Shaping a minibinder against a fungal NOP52 variant

We start with a helical minibinder of 92 residues, which lays its third and fourth helices against a largely hydrophobic, helical surface of its target, a variant of nucleolar protein NOP52 from Hypocreales. Every structure and binding effect here is computed, with nothing measured.

The target sequence is: MAATALPFIRNLASSNSKLRTQSISTLESYLSTRQTLPRDEAQKLWTGLFYALWMSDRARAQQHLADRIASLAPPDAGLESWYASFWEVISRQWSSIDALRLDKFLLLVRRLLAAQVRWAVRSGEFGLVAGVLKC

The starting design is: SSERLEEIIERYRRRLRESRNGRDEILNEMFEELIEELRKQGGDPEALSYLMAMIRIIFDVFKEFIAKGELTDELLELLLEVLLVLVERYLR

The predicted pose of the binder on its target:
Amino acid sequence: MAATALPFIRNLASSNSKLRTQSISTLESYLSTRQTLPRDEAQKLWTGLFYALWMSDRARAQQHLADRIASLAPPDAGLESWYASFWEVISRQWSSIDALRLDKFLLLVRRLLAAQVRWAVRSGEFGLVAGVLKC
Amino acid sequence: SSERLEEIIERYRRRLRESRNGRDEILNEMFEELIEELRKQGGDPEALSYLMAMIRIIFDVFKEFIAKGELTDELLELLLEVLLVLVERYLR
Repeated sequence: MAATALPFIRNLASSNSKLRTQSISTLESYLSTRQTLPRDEAQKLWTGLFYALWMSDRARAQQHLADRIASLAPPDAGLESWYASFWEVISRQWSSIDALRLDKFLLLVRRLLAAQVRWAVRSGEFGLVAGVLKC
Repeated sequence: SSERLEEIIERYRRRLRESRNGRDEILNEMFEELIEELRKQGGDPEALSYLMAMIRIIFDVFKEFIAKGELTDELLELLLEVLLVLVERYLR
């Protein structure tokens, strides 16, 4: 059953930081082999990651968590879906980010944009970043 | 309206193409002009807040590539195109 196959998604939004951290580790392993990544699945993952960052409340932990989340990626074949889903989730959820949380989300977005730019450079397809943002 | 912002971006694109030195200062001027134009337009506060944040992030990325000596003409054009897409999508 799909819900039981990905139980770590619910724990990404847990108020328990240990469960959040374990879920991110599980997600890292899960992504490492995903040559194809359905858009709806990627959106669920990013929604969970959004709340994982949201729930982090220690200043040093917030920066490390944002950097860790930004480093998560499937193989290159899945990156279009991964980045498109990020922009869909972050744009939808932006109005819910209060002033106290804004800096960690700005860091996350900056890291993800830089990663997309590097992807465009190594693939030689510079239109990939603009095309992803149009979604 | 996105047309005014697109005109600003195109004017600065021409200046950036013509000058390899001093791109940091040109980008600072561009950022300030875009933010000032956005403040003048008003509109939906949530869309405006998001767009201003994304513009700041894009300029932070420009600055990062300049500081590393990695802002090629190709990357410059890519980041300018990202700005145009963002403006067009969120101010229509």

Along binder helix 3, Y50, M54, I57, V61 and F65 cover a strip running from target W87 and W94 to V117. On helix 4, L75, L78, V82 and V85 face the target's stretch from V117 to K134, and binder R89 hydrogen bonds to the backbone at the end of the target chain. Each variant is made from, and compared with, the best design so far, which we call the parent sequence.

The first replacement is I to D at position 57, where isoleucine nestles among target L106, V109 and R110. This variant is predicted to bind far more weakly, and it has no reliable placement on the target. The likely reason is the cost of burying a charge between hydrophobic side chains, even with an arginine nearby.

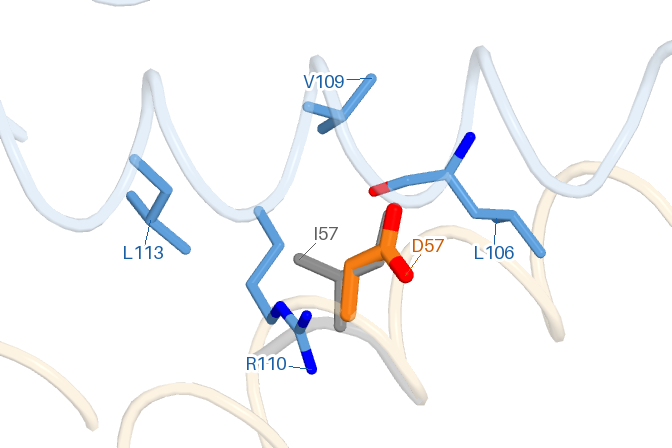
I to D at position 57 is overlaid on the parent's pose near target L106, V109 and R110, with the old side chain gray, the new one orange and target residues blue. These views use one predicted model apiece and draw its polar contacts as dashes; the text goes by what most predictions agree on, which may be fewer bonds.

Next comes A to H at position 53, a helix 3 alanine that only grazes target W94 and L106. The prediction is tighter binding, so H53 joins the parent sequence. Histidine rests against target L102 and L106, probably filling space that alanine leaves open. Binder D60, V61 and F62 also gain contacts, while L78 and V82 lose some.

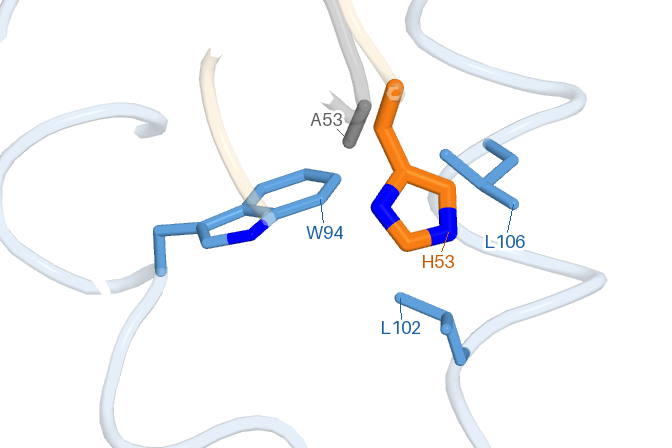
A to H at position 53, with target W94, L102 and L106.

Farther along that helix, we have F to E at position 65, whose ring lies against target V117 and R118. The variant is predicted to bind more tightly, and E65 is carried forward. Glutamate touches only V117, with no salt bridge to R118, while binder L71 now reaches target V121 and F126. Removing the ring may let the neighboring loop settle closer.

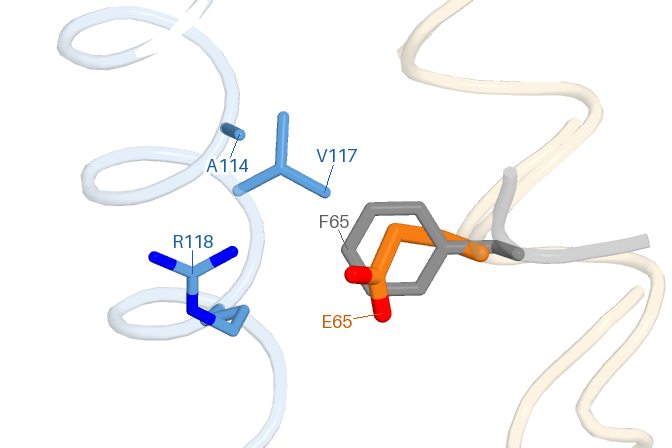
F to E at position 65, with target A114, V117 and R118.

Now take V to M at position 61 together with L to W at position 71. The valine meets target L113 and A114, and the loop leucine meets V121 and F126. Predicted binding is much weaker, with no dependable bound arrangement. Either larger side chain could crowd the interface, and we cannot separate their effects.

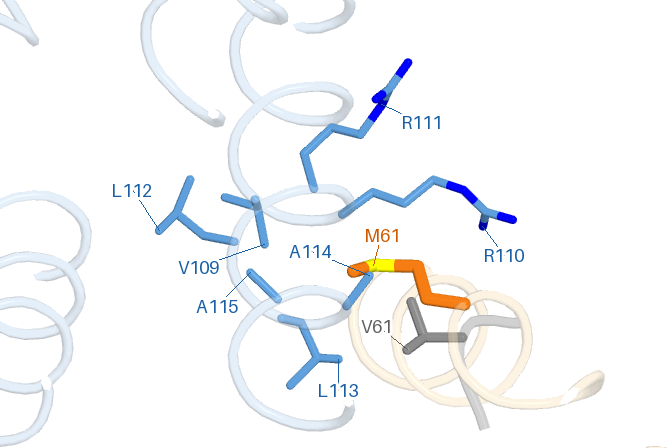
V to M at position 61, overlaid on the parent's pose near target R110, L113 and A114.

With F to N at position 62, a small polar amide replaces a ring that leans on target V117. The variant is expected to bind far more weakly. Its placement is uncertain, but a plausible cause is lost hydrophobic packing, against the target or within the binder itself.

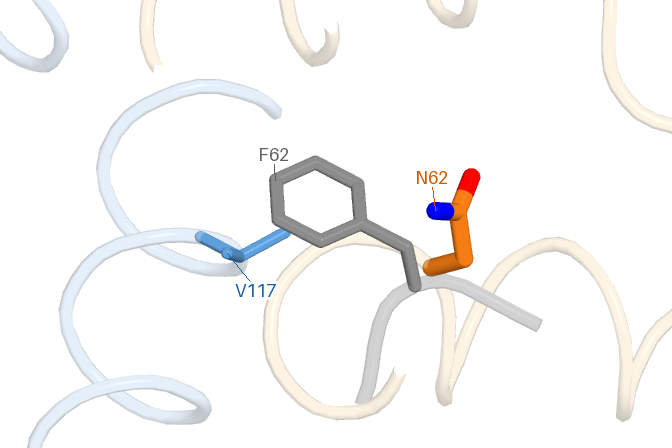
F to N at position 62, overlaid on the parent's pose beside target V117.

We move to helix 4 for L to F at position 75, where leucine touches target V121 and F126. Computed binding weakens sharply, and no trustworthy complex emerges. Both side chains are hydrophobic, so the trouble probably lies in the size and rigid shape of the ring.

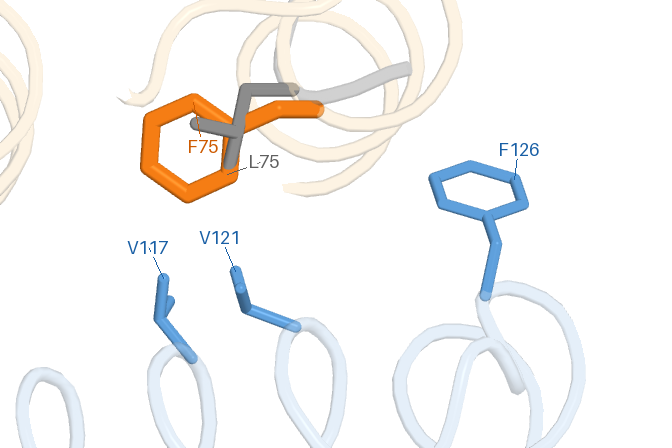
L to F at position 75, with target V117, V121 and F126.

The next variant pairs D to S at position 60 with F to I at position 62. The aspartate forms a salt bridge with target R110, and the phenylalanine contacts V117. This combination is predicted to bind much more weakly. Serine hydrogen bonds to R110, isoleucine finds no steady partner, and binder I58 and V61 lose hold of target L113. Both the missing charge and the looser packing may contribute.

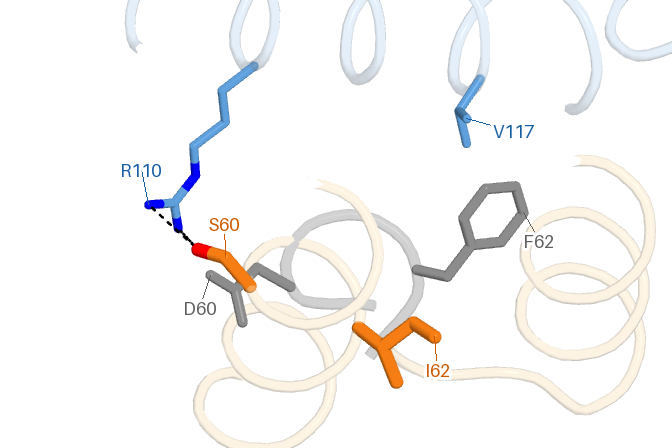
D to S at position 60 and F to I at position 62, with target R110 and V117.

Consider V to I at position 61, beside target L113 and A114, combined with L to G at position 71, beside target V121 and F126. Binding is modelled as weaker. Isoleucine keeps valine's partners and adds target V117, whereas glycine makes no lasting contact. The bare, more flexible loop is a reasonable suspect, though neither replacement is tested alone.

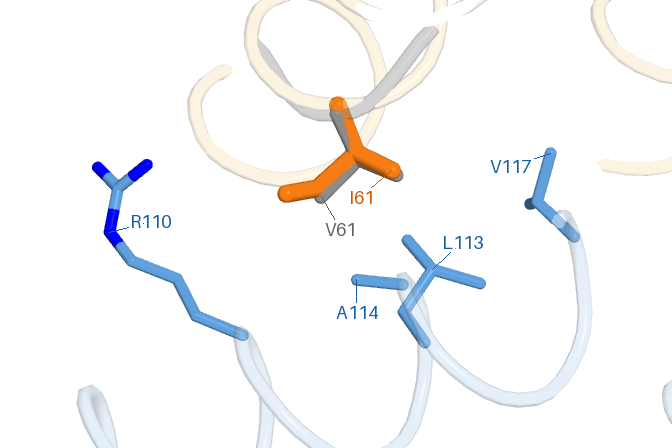
V to I at position 61, with target L113, A114 and V117.

On helix 4, E to A at position 81 shortens a side chain that just brushes target A130 and K134. Predicted binding is about the same, and the parent sequence keeps E81. Alanine still skims A130, which suggests a peripheral position that contributes little.

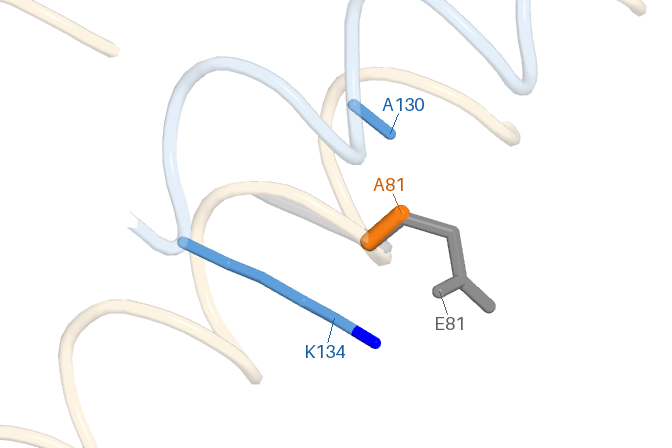
E to A at position 81, with target A130 and K134.

Nearby, V to A at position 82 comes with V to A at position 85. Both valines contact target L133, and V85 also meets K134. This variant is predicted to bind more tightly, and both alanines enter the parent sequence. A82 hardly reaches L133 and A85 retains K134, while binder L78 gains contact with L133. Together, the smaller side chains may let helix 4 sit more snugly.

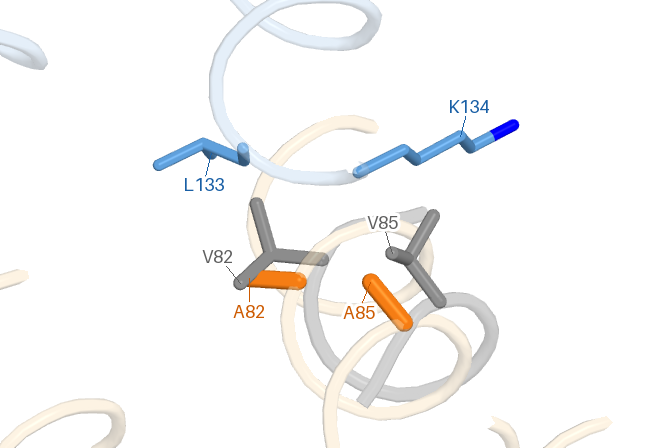
V to A at positions 82 and 85, with target L133 and K134.

Back on helix 3, F to Y at position 62 adds a hydroxyl to a ring that now touches target L113 and V117. Weaker binding is predicted. Tyrosine keeps both partners, so the contacts do not explain the loss; perhaps the hydroxyl is poorly accommodated in nonpolar surroundings.

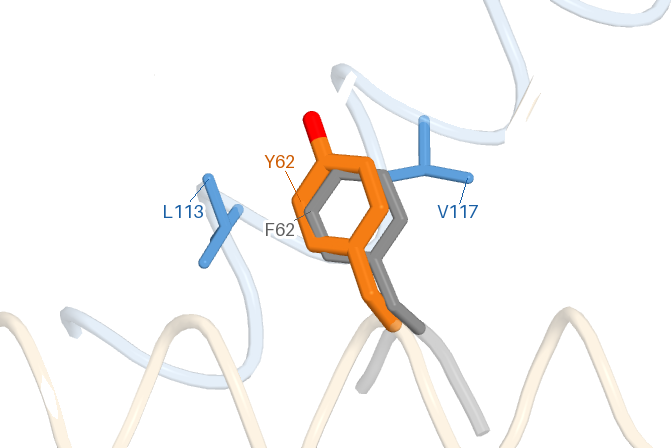
F to Y at position 62, with target L113 and V117.

We meet E to A at position 81 again, this time in a parent sequence where the glutamate forms a salt bridge with target K134. Computed binding is essentially unchanged, and E81 stays. Alanine offers only a glancing touch on target A130. The bridge seems to be worth little, as is common for ion pairs exposed to water.

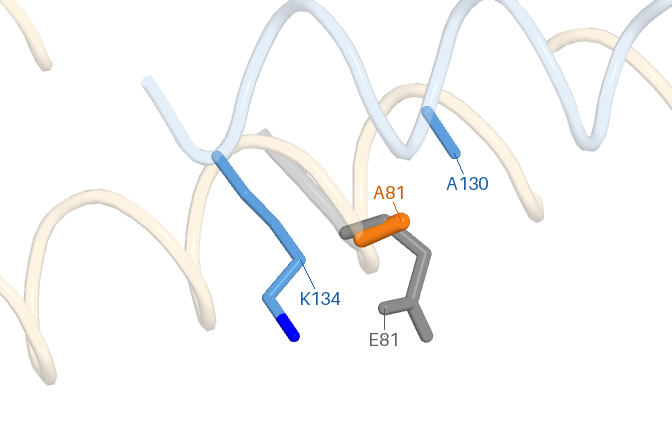
E to A at position 81, beside target A130 and K134.

Then comes F to P at position 62, replacing the ring that lies against target L113 and V117. The variant is expected to bind more weakly. Proline scarcely reaches V117, and binder I58 and L71 lose contacts, although E65 gains a salt bridge with target R118. Lost packing is a likely cause, and proline may also distort the helix.

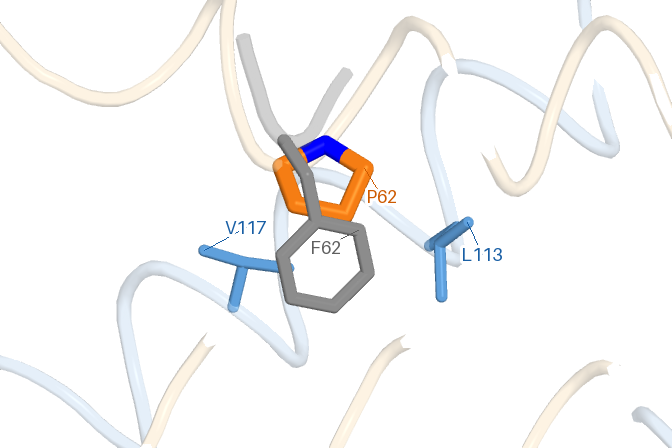
F to P at position 62, with target L113 and V117.

Another variant combines L to F at position 78 with R to L at position 89. The leucine sits among target F126, V129, A130 and L133, while the arginine hydrogen bonds to target S91 and the backbone of C135. Predicted binding is far weaker, and the binder cannot be placed with any certainty. Crowding at 78, lost hydrogen bonds at 89, or both could be responsible.

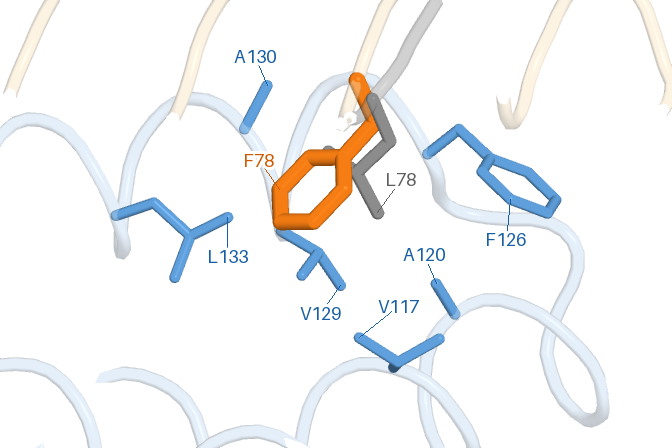
L to F at position 78, overlaid on the parent's pose among target F126, V129, A130 and L133.

Now look at E to P at position 65, where glutamate rests on target V117. The variant is predicted to bind about as tightly as the parent sequence, which keeps E65. Proline holds the same contact, while binder E81 gains target A130 and L75 loses V121. This suggests that the earlier gain here owes more to removing the ring than to adding a charge.

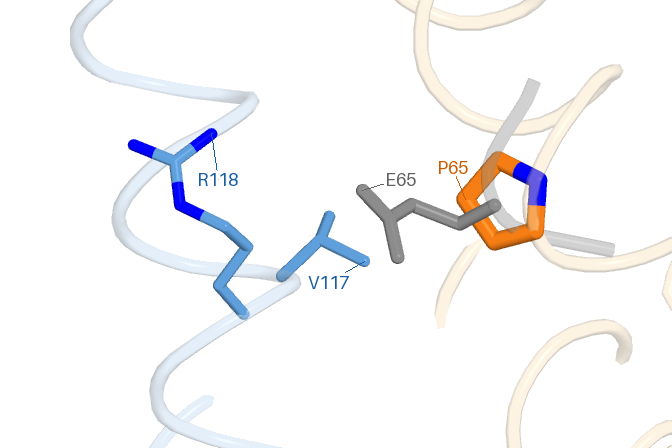
E to P at position 65, with target V117 and R118.

Around the start of helix 4, L to W at position 71 accompanies E to F at position 74. Both original residues touch target F126, and the leucine also touches V121. Modelled binding is much weaker, leaving no credible arrangement to inspect. The rings may be too bulky here. Both variants containing W71 fare badly, but each carries a second replacement.

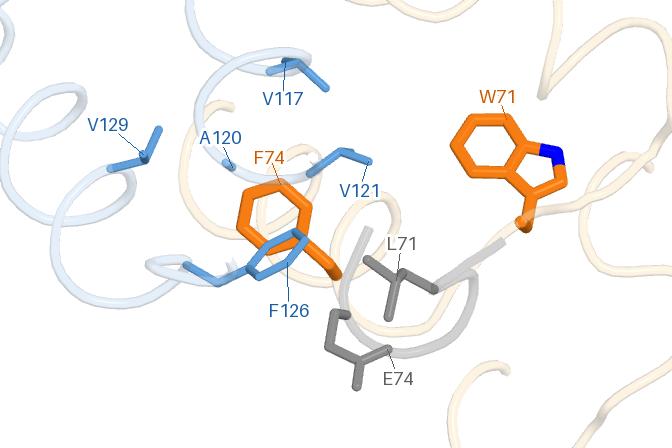
L to W at position 71 and E to F at position 74, overlaid on the parent's pose near target V121 and F126.

We turn to Y to F at position 50 with R to K at position 89. The tyrosine lies against target W94, and the arginine hydrogen bonds to target S91 and the C135 backbone. The variant is predicted to bind more tightly, and both replacements are kept. F50 contacts target I90, S91 and W94. K89 forms a salt bridge with target E88 and hydrogen bonds to the backbone of K134 and C135. Binder S49 gains a hydrogen bond to W94, while E65, L71 and L75 shed contacts. A closer fit at this end of the interface may explain the gain, though neither replacement can claim it alone.

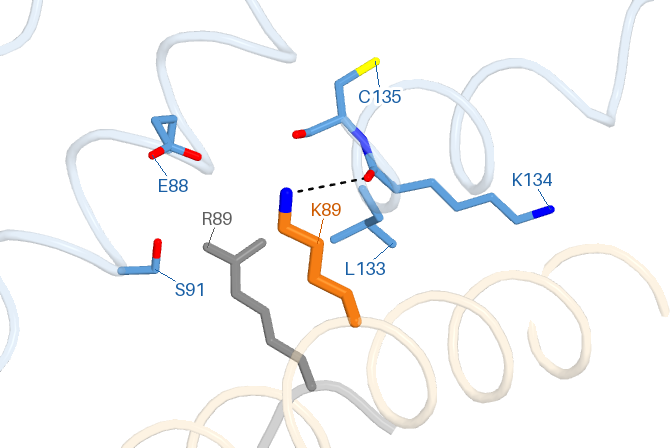
R to K at position 89, with target E88, S91, K134 and C135.

That variant is the best overall. It carries F50, H53, E65, A82, A85 and K89, and is predicted to bind far more tightly than the starting design, through a confidently modelled interface.

Its sequence is: SSERLEEIIERYRRRLRESRNGRDEILNEMFEELIEELRKQGGDPEALSFLMHMIRIIFDVFKEEIAKGELTDELLELLLEALLALVEKYLR

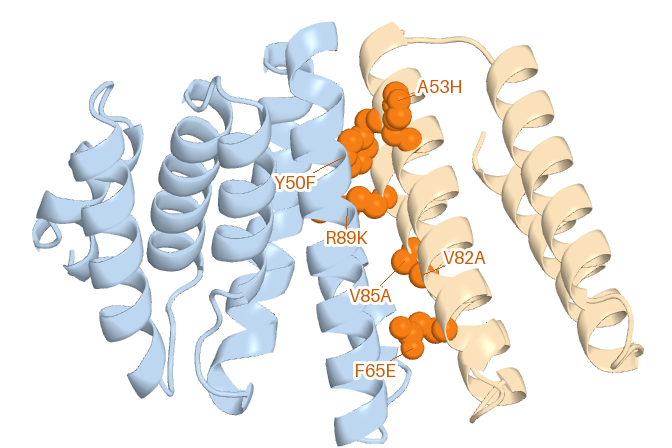
The whole final complex, with the target pale blue, the binder pale orange and side chains that differ from the start as orange spheres.

So what does this target want? The predictions favor a hydrophobic stripe on binder helix 3, made of F50, M54, I57, I58, V61 and F62, covering the target from W87 and W94 to V117. Histidine at 53 extends that coverage to target L102, and D60 pairs with target R110 alongside it. Phenylalanine is the best of the residues tried at 62, whereas 65 does better without its ring.

On helix 4, they favor leucine at 78 against target F126 and V129, small side chains at 82 and 85 together, and a positive hydrogen bond donor at 89 for the end of the target chain. Negative charge at binder positions 65 and 81 appears dispensable. The things to avoid are a charge at 57, a polar group or proline at 62, and an aromatic ring at 75. Paired replacements also counsel against extra bulk at 61, 71, 74 and 78, and against stripping away the side chain at 71. On this surface, predicted binding seems to depend more on how well a hydrophobic side chain fits than on how large it is.